Researcher: The target is a YlxR domain-containing protein from Mycobacteriales: MIQRETSASVPGRTDEPQGPVRTCVGCRRRELAAELLRVVAERDGNGDCVVTVDSAGNLPGRGAWLHLDQQCLDSAIRRRAFTRALRITGPPDTSAVVEFFVVELEDGKGRADPATEQVAKNMSTP

The starting binder is a nanobody, numbered sequentially rather than by an antibody scheme: QVQLVESGGGLVQPGGSLRLSCAASGFNFRFMGMNWVRQPPGKGLEWVSAISLQGGRTYYADSVEGRFTIIRDNDKKMVYLQMTSLKTEDTAVYYCARVPPAGPNYYRSINDPEGQGTQVTVSS

Backbone model:
Amino acid sequence: MIQRETSASVPGRTDEPQGPVRTCVGCRRRELAAELLRVVAERDGNGDCVVTVDSAGNLPGRGAWLHLDQQCLDSAIRRRAFTRALRITGPPDTSAVVEFFVVELEDGKGRADPATEQVAKNMSTP
Amino acid sequence: QVQLVESGGGLVQPGGSLRLSCAASGFNFRFMGMNWVRQPPGKGLEWVSAISLQGGRTYYADSVEGRFTIIRDNDKKMVYLQMTSLKTEDTAVYYCARVPPAGPNYYRSINDPEGQGTQVTVSS
């Protein structure tokens, strides 16, 4: 019987790969899936195909992955990469993904706690 | 499977401080906004605070503004709520929750709790 010990109480050390690798449908670079946003295709009440953000990575169905980066989103839309990657029949509605990128592509600049400004900014985000 | 585990609550006097923790697992934490909601005794859930994916934007209810600070650590999959200047009206069970992308004000949404919460009691 072969027993393997991968670690012996050495704290803070990790040299493992950090999960599966996926290709960004925008720029075609390979990344750890944890570094990419997942989207899926869903049907709305009219039967139209919607590209839905899967932030948790747990919605059922075929996924497509892309960087949270405007150039990657623009390229994916221009090249119809969502249609191909998600096996969509007909034109997809990408408005939910576009809105998500608008909201989330602010860099990590924080202000000290301006509560009234926070409400106004949140309500006015396009 | 999704798990959110809240901790760090306790009994504290008015004016005191606590730091709540939320340990997340079972989902892609770095692409999920996170919030804190609370349930005061005998009342429904109320929204407390939220934080964006990269931590660059934070949001607070008026009742906690200037006293509470939300922080996230994407490497450790943790959300924190640093509470200072606690008042008796802050007494509640506190929950962290995921903020799925849905509509223009989704960071202020009250999402169903997925963990057991942590009790904060502010009393003399």

Where do they meet?

Modeller: Binder R30 forms a salt bridge with target E35, and binder F31 rests against target E35, L36, L37, S55 and L68. Binder L53 and P101 both lie against target F100. Binder Y106 and Y107 hydrogen-bond to target E104, while binder R57 pairs with target E106. These structures and all effects on binding are a model's predictions, plausible but unmeasured.

Researcher: Might the P100D variant be expected to bind more poorly than the start?

Modeller: No, it should bind better, and it becomes the incumbent, the design that further mutations build on. The proline has no stable target contact, whereas the aspartate grazes target S55 and the binder repositions. Removing proline's ring may let the loop settle more comfortably, since so light a touch explains little.

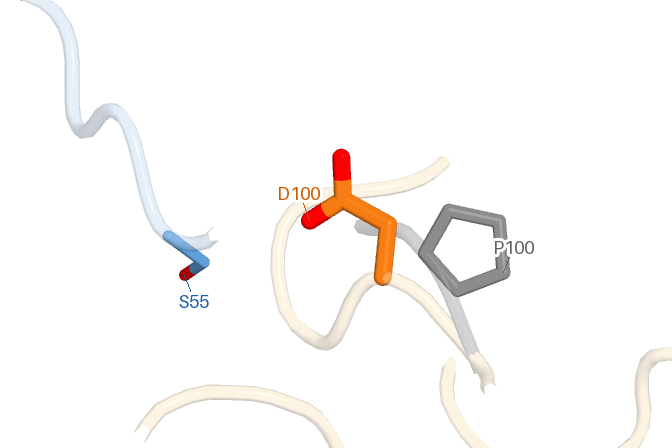
P100D near target S55, with the old binder overlaid on the new pose, the old side chain gray, the new one orange and target residues blue. In every panel, a dashed line is a polar contact in that particular model; the text counts only contacts that most of the models share.

Researcher: Does R108S leave predicted binding better or worse than the incumbent's?

Modeller: Neither; it looks about equal, so R108 stays. Neither side chain holds a contact with the target, which may be why the charge is dispensable.

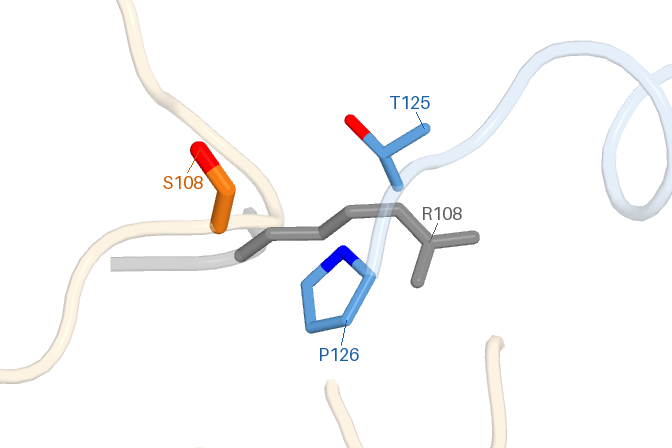
R108S with target T125 and P126, the old binder overlaid on the new pose.

Researcher: Is S52M a gain or a loss, in your view?

Modeller: Seemingly a large loss in predicted binding, so it is dropped. The serine just brushes target E104, and with methionine the binder cannot be placed reliably. A long side chain may not fit there.

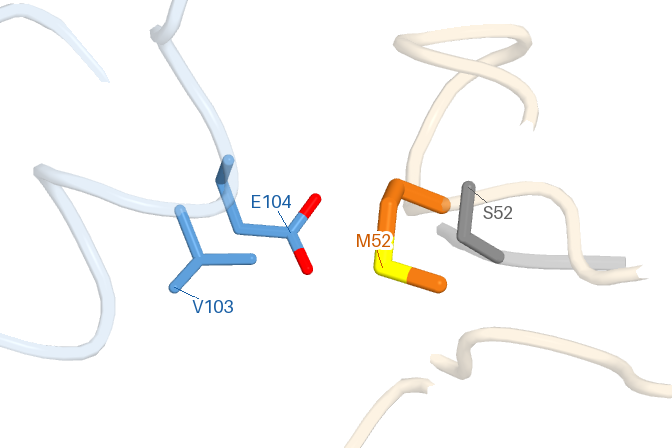
S52M with target V103 and E104.

Researcher: Label S52T as gain, loss or neutral.

Modeller: A predicted gain, and it joins P100D in the incumbent. Threonine touches target E104 as lightly as serine does, though the pose changes. Its extra methyl group seems small enough to fit, but the contacts do not explain the improvement.

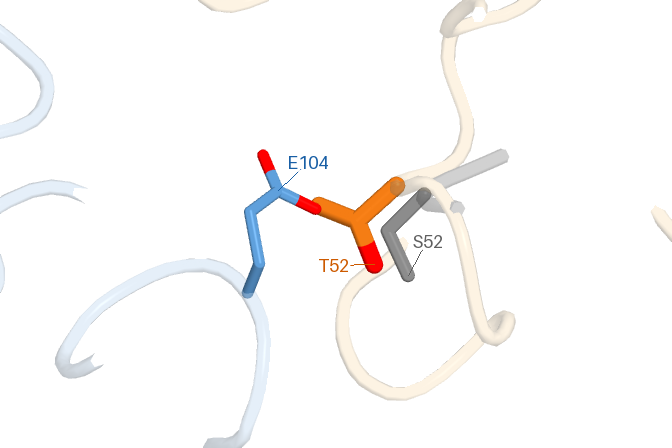
S52T beside target E104.

Researcher: How would you rate G103E?

Modeller: Most likely neutral in the model, so G103 stays. Neither residue engages the target. As the binder moves, its Y106 regains a hydrogen bond to target E104 while its A102 leaves target F100, changes that may offset each other.

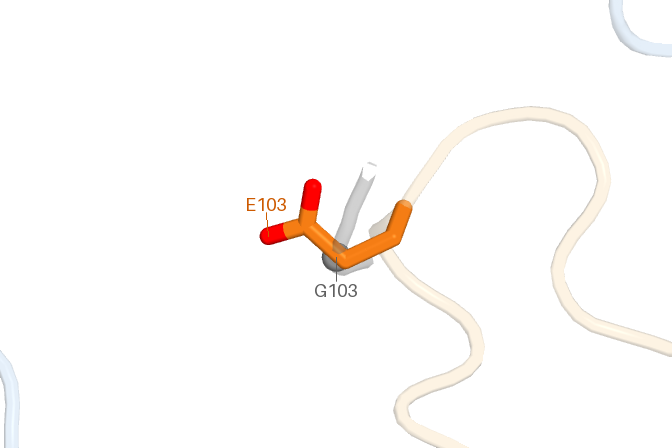
G103E, with no target residue close enough to draw.

Researcher: Might M32T/P104R be expected to bind more poorly?

Modeller: Yes, poorer binding is expected, and neither mutation is kept. Binder M32 lies against target S55 and A56, which the shorter threonine fails to hold. R104 only skims target E99 and V103, where proline had no lasting contact. In the altered pose, binder Y59 meets target G110, but binder A102 loses target F100. Lost nonpolar packing is a plausible cause, though neither mutation can be blamed alone.

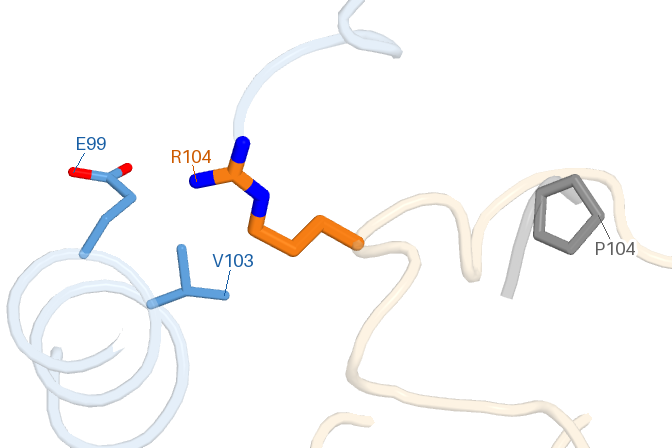
P104R with target E99 and V103, the old binder overlaid on the new pose.

Researcher: Tell me whether A102I binds better or worse than the incumbent.

Modeller: Worse, by prediction, so alanine stays. Both residues sit against target V53 and F100, but the pose moves with isoleucine. This hydrophobic patch may already be filled by a methyl group, so extra bulk displaces the binder.

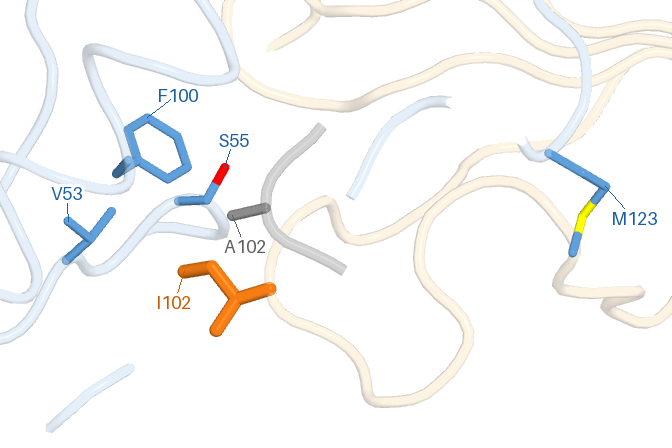
A102I with target V53, S55, F100 and M123.

Researcher: Do you see T52G as a gain or a loss?

Modeller: Seemingly a wash for predicted binding, so T52 remains. Glycine still grazes target E104. The binder resettles, bringing its W47 against target A112 and its Q54 against target L105, and its T58 forms a backbone-to-backbone hydrogen bond with target G108. These may compensate for whatever threonine supplies.

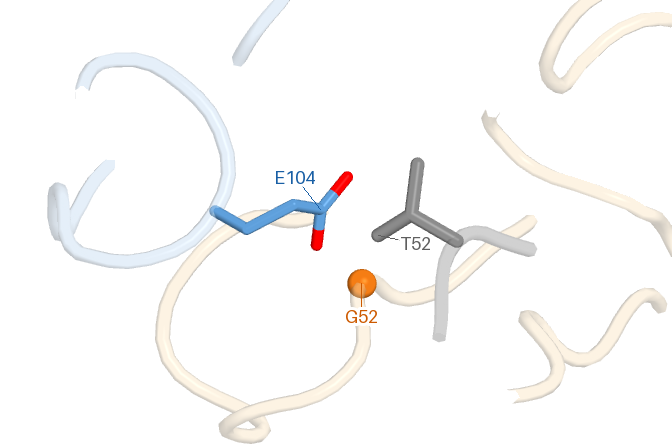
T52G beside target E104.

Researcher: Is N28K/Y106L a gain, a loss or neutral?

Modeller: A large predicted loss, and the pair is discarded. Binder N28 hydrogen-bonds to the backbone of target A34; lysine instead bonds to the backbone of target A33 and L36 while leaning on A34. Leucine loses Y106's faint contact with target V103, which binder Y107 now lies against. With the shift, binder F31 and Q54 both lose target L68, and binder A102 loses target V53. That disrupted packing may explain the cost, but the two mutations' shares cannot be separated.

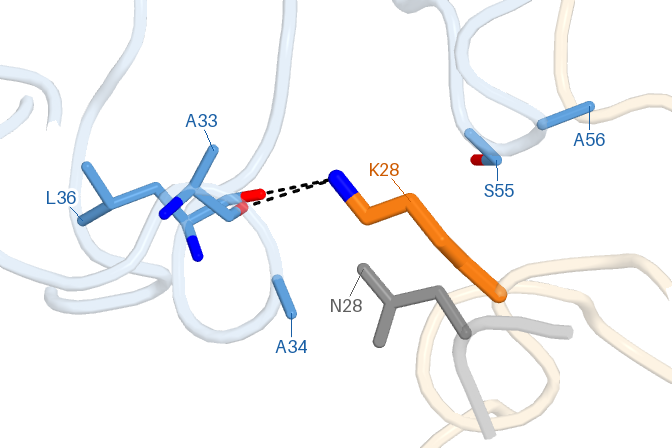
N28K with target A33, A34, L36, S55 and A56.

Researcher: Rate L53R for its effect on binding.

Modeller: Most likely very harmful, as modelled, so leucine stays. Binder L53 nestles against target L68, F100 and E104, with a backbone hydrogen bond to E104. The arginine variant has no dependable placement. Presumably a long, charged side chain suits this largely hydrophobic spot poorly, despite the nearby glutamate.

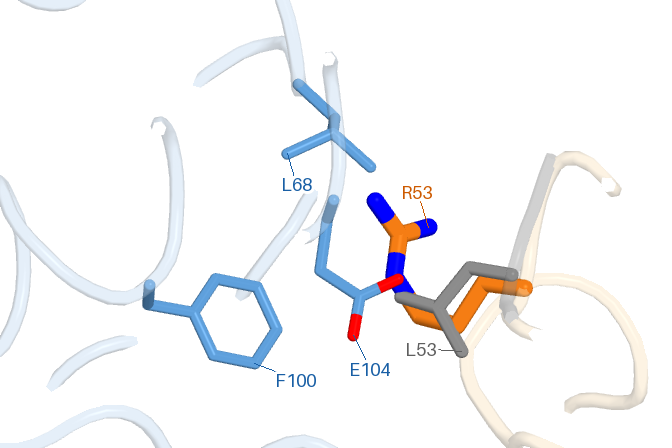
L53R overlaid on the earlier pose, with target L68, F100 and E104.

Researcher: Should we expect T58M/Y106R to bind more poorly?

Modeller: No, better binding is predicted, and both mutations enter the incumbent. The pose adjusts, with binder position 58 making no steady contact before or after. Where Y106 only brushes target V103, arginine lightly touches target E99, F100 and V103. A positive charge may suit this acidic helix, but neither mutation is tested alone, so the credit belongs to the pair.

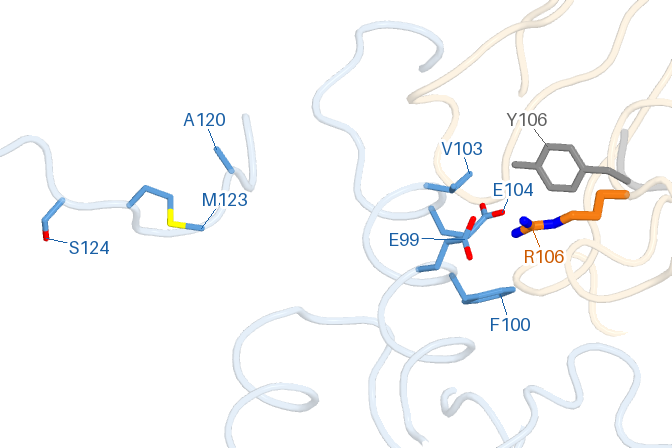
Y106R with target residues including E99, F100, V103 and E104.

Researcher: Does G55S leave binding better or worse?

Modeller: Neither; computed binding is about equal, and G55 stays. Glycine has no persistent contact and serine only just reaches target G108, apparently too little to matter.

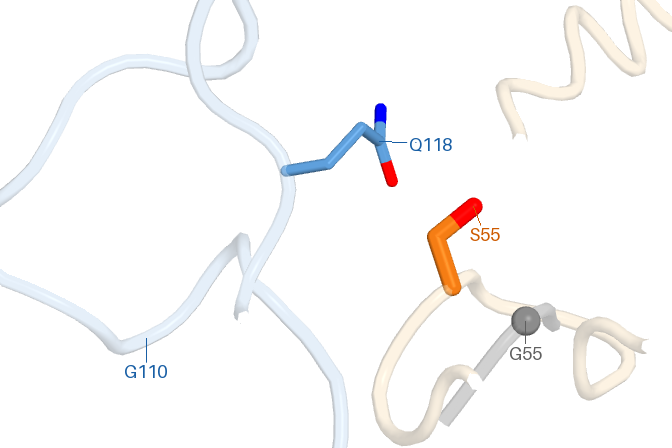
G55S with target G110 and Q118.

Researcher: Would you call L53Y/R106I a gain or a loss?

Modeller: Seemingly a large loss in the prediction, so neither is adopted. The incumbent's L53 contacts target F100 and E104, and its R106 skims target E99, F100 and V103. The variant's pose is too uncertain to assign contacts. Tyrosine may crowd the leucine's site, and isoleucine removes a possibly useful charge; either or both could be responsible.

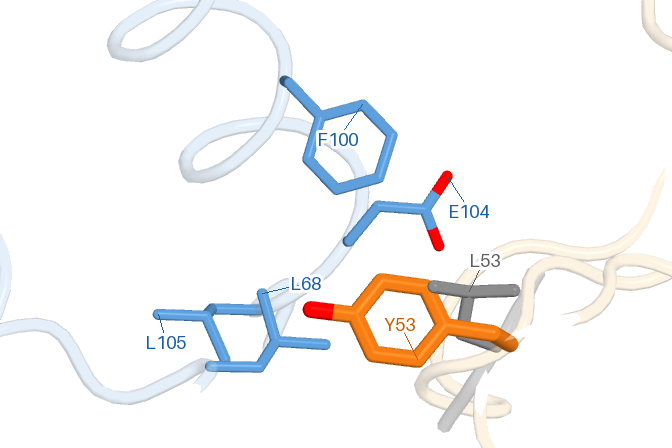
L53Y overlaid on the earlier pose, with target L68, F100, E104 and L105.

Researcher: Label R57Y as gain, loss or neutral.

Modeller: A predicted loss, so arginine stays. Binder R57 lies along target V103 and E106 and forms a salt bridge with the latter. Tyrosine, in a shifted pose, keeps only the packing against E106, suggesting that the charge pair, arginine's reach or both matter.

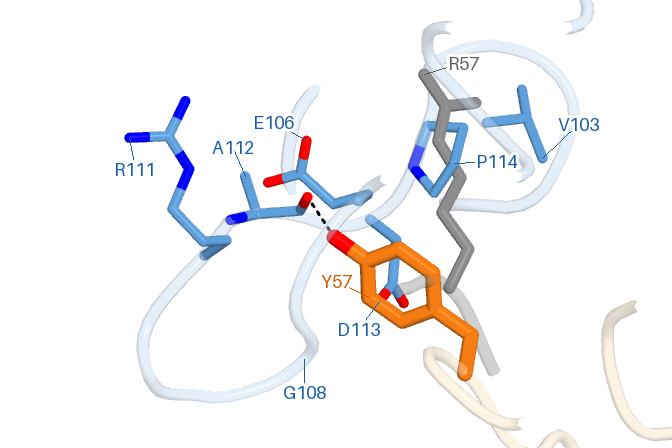
R57Y with target residues including V103, E106, G108 and R111.

Researcher: How does A102V rate?

Modeller: Most likely harmful to predicted binding, and it is set aside. Valine retains alanine's contacts with target V53 and F100 but moves the binder, as isoleucine does. Both branch close to the backbone, which supports the inference that space here is tight.

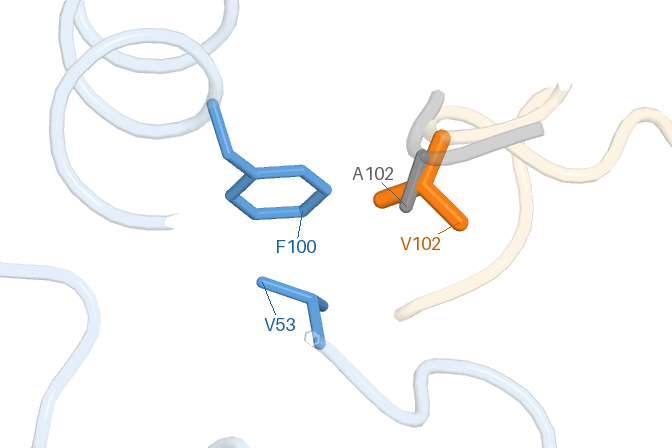
A102V with target V53 and F100.

Researcher: Might G55R be expected to bind more poorly?

Modeller: Yes, poorer binding is expected, so glycine remains. Neither residue makes a stable target contact, but the pose changes and binder R57 loses target V103. Since serine is tolerated, arginine's size or charge may disturb the loop indirectly.

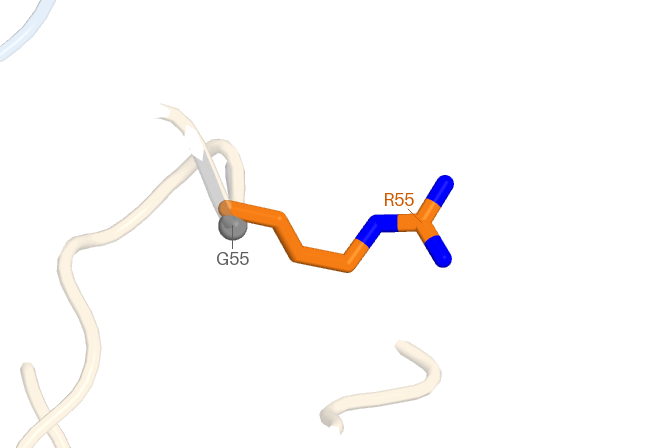
G55R, with the old binder overlaid on the new pose and no target residue close enough to draw.

Researcher: Which design is best overall?

Modeller: The one carrying S52T/T58M/P100D/Y106R, which has a confidently modelled interface and is predicted to bind far better than the start: QVQLVESGGGLVQPGGSLRLSCAASGFNFRFMGMNWVRQPPGKGLEWVSAITLQGGRMYYADSVEGRFTIIRDNDKKMVYLQMTSLKTEDTAVYYCARVDPAGPNRYRSINDPEGQGTQVTVSS

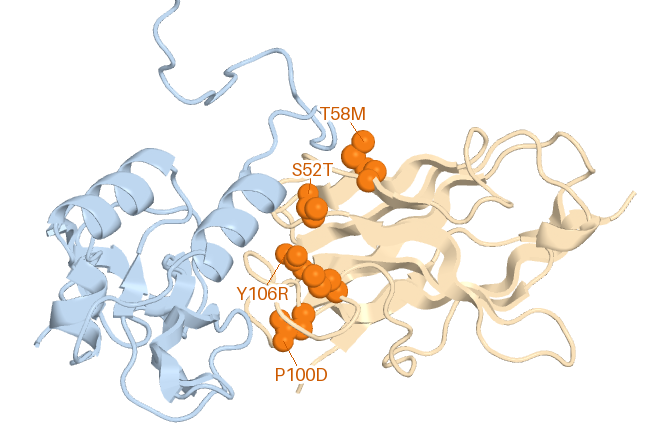
The final complex, with the target pale blue, the binder pale orange and side chains that differ from the start as orange spheres.

Researcher: What does this target want from a binder?

Modeller: The predictions favor snug hydrophobic packing flanked by partners for the target's glutamates. Binder F31 supplies an aromatic ring against target L36, L37 and L68, with binder M32 on target A56. Binder L53, P101 and A102 gather around target F100. Binder R30 and R57 form salt bridges with target E35 and E106, respectively, while binder Y107 and the backbone of L53 hydrogen-bond to target E104. The case for R30, F31, P101 and Y107 rests on contacts alone, since they are never varied.

On the binder, the predictions favor leucine at 53, alanine at 102, arginine at 57, a small residue such as threonine or glycine at 52, aspartate over proline at 100, and M58 together with R106. They argue most strongly against methionine at 52, arginine at 53 and the pairs N28K/Y106L and L53Y/R106I. They also disfavor branched bulk at 102, tyrosine at 57, arginine at 55 and M32T/P104R.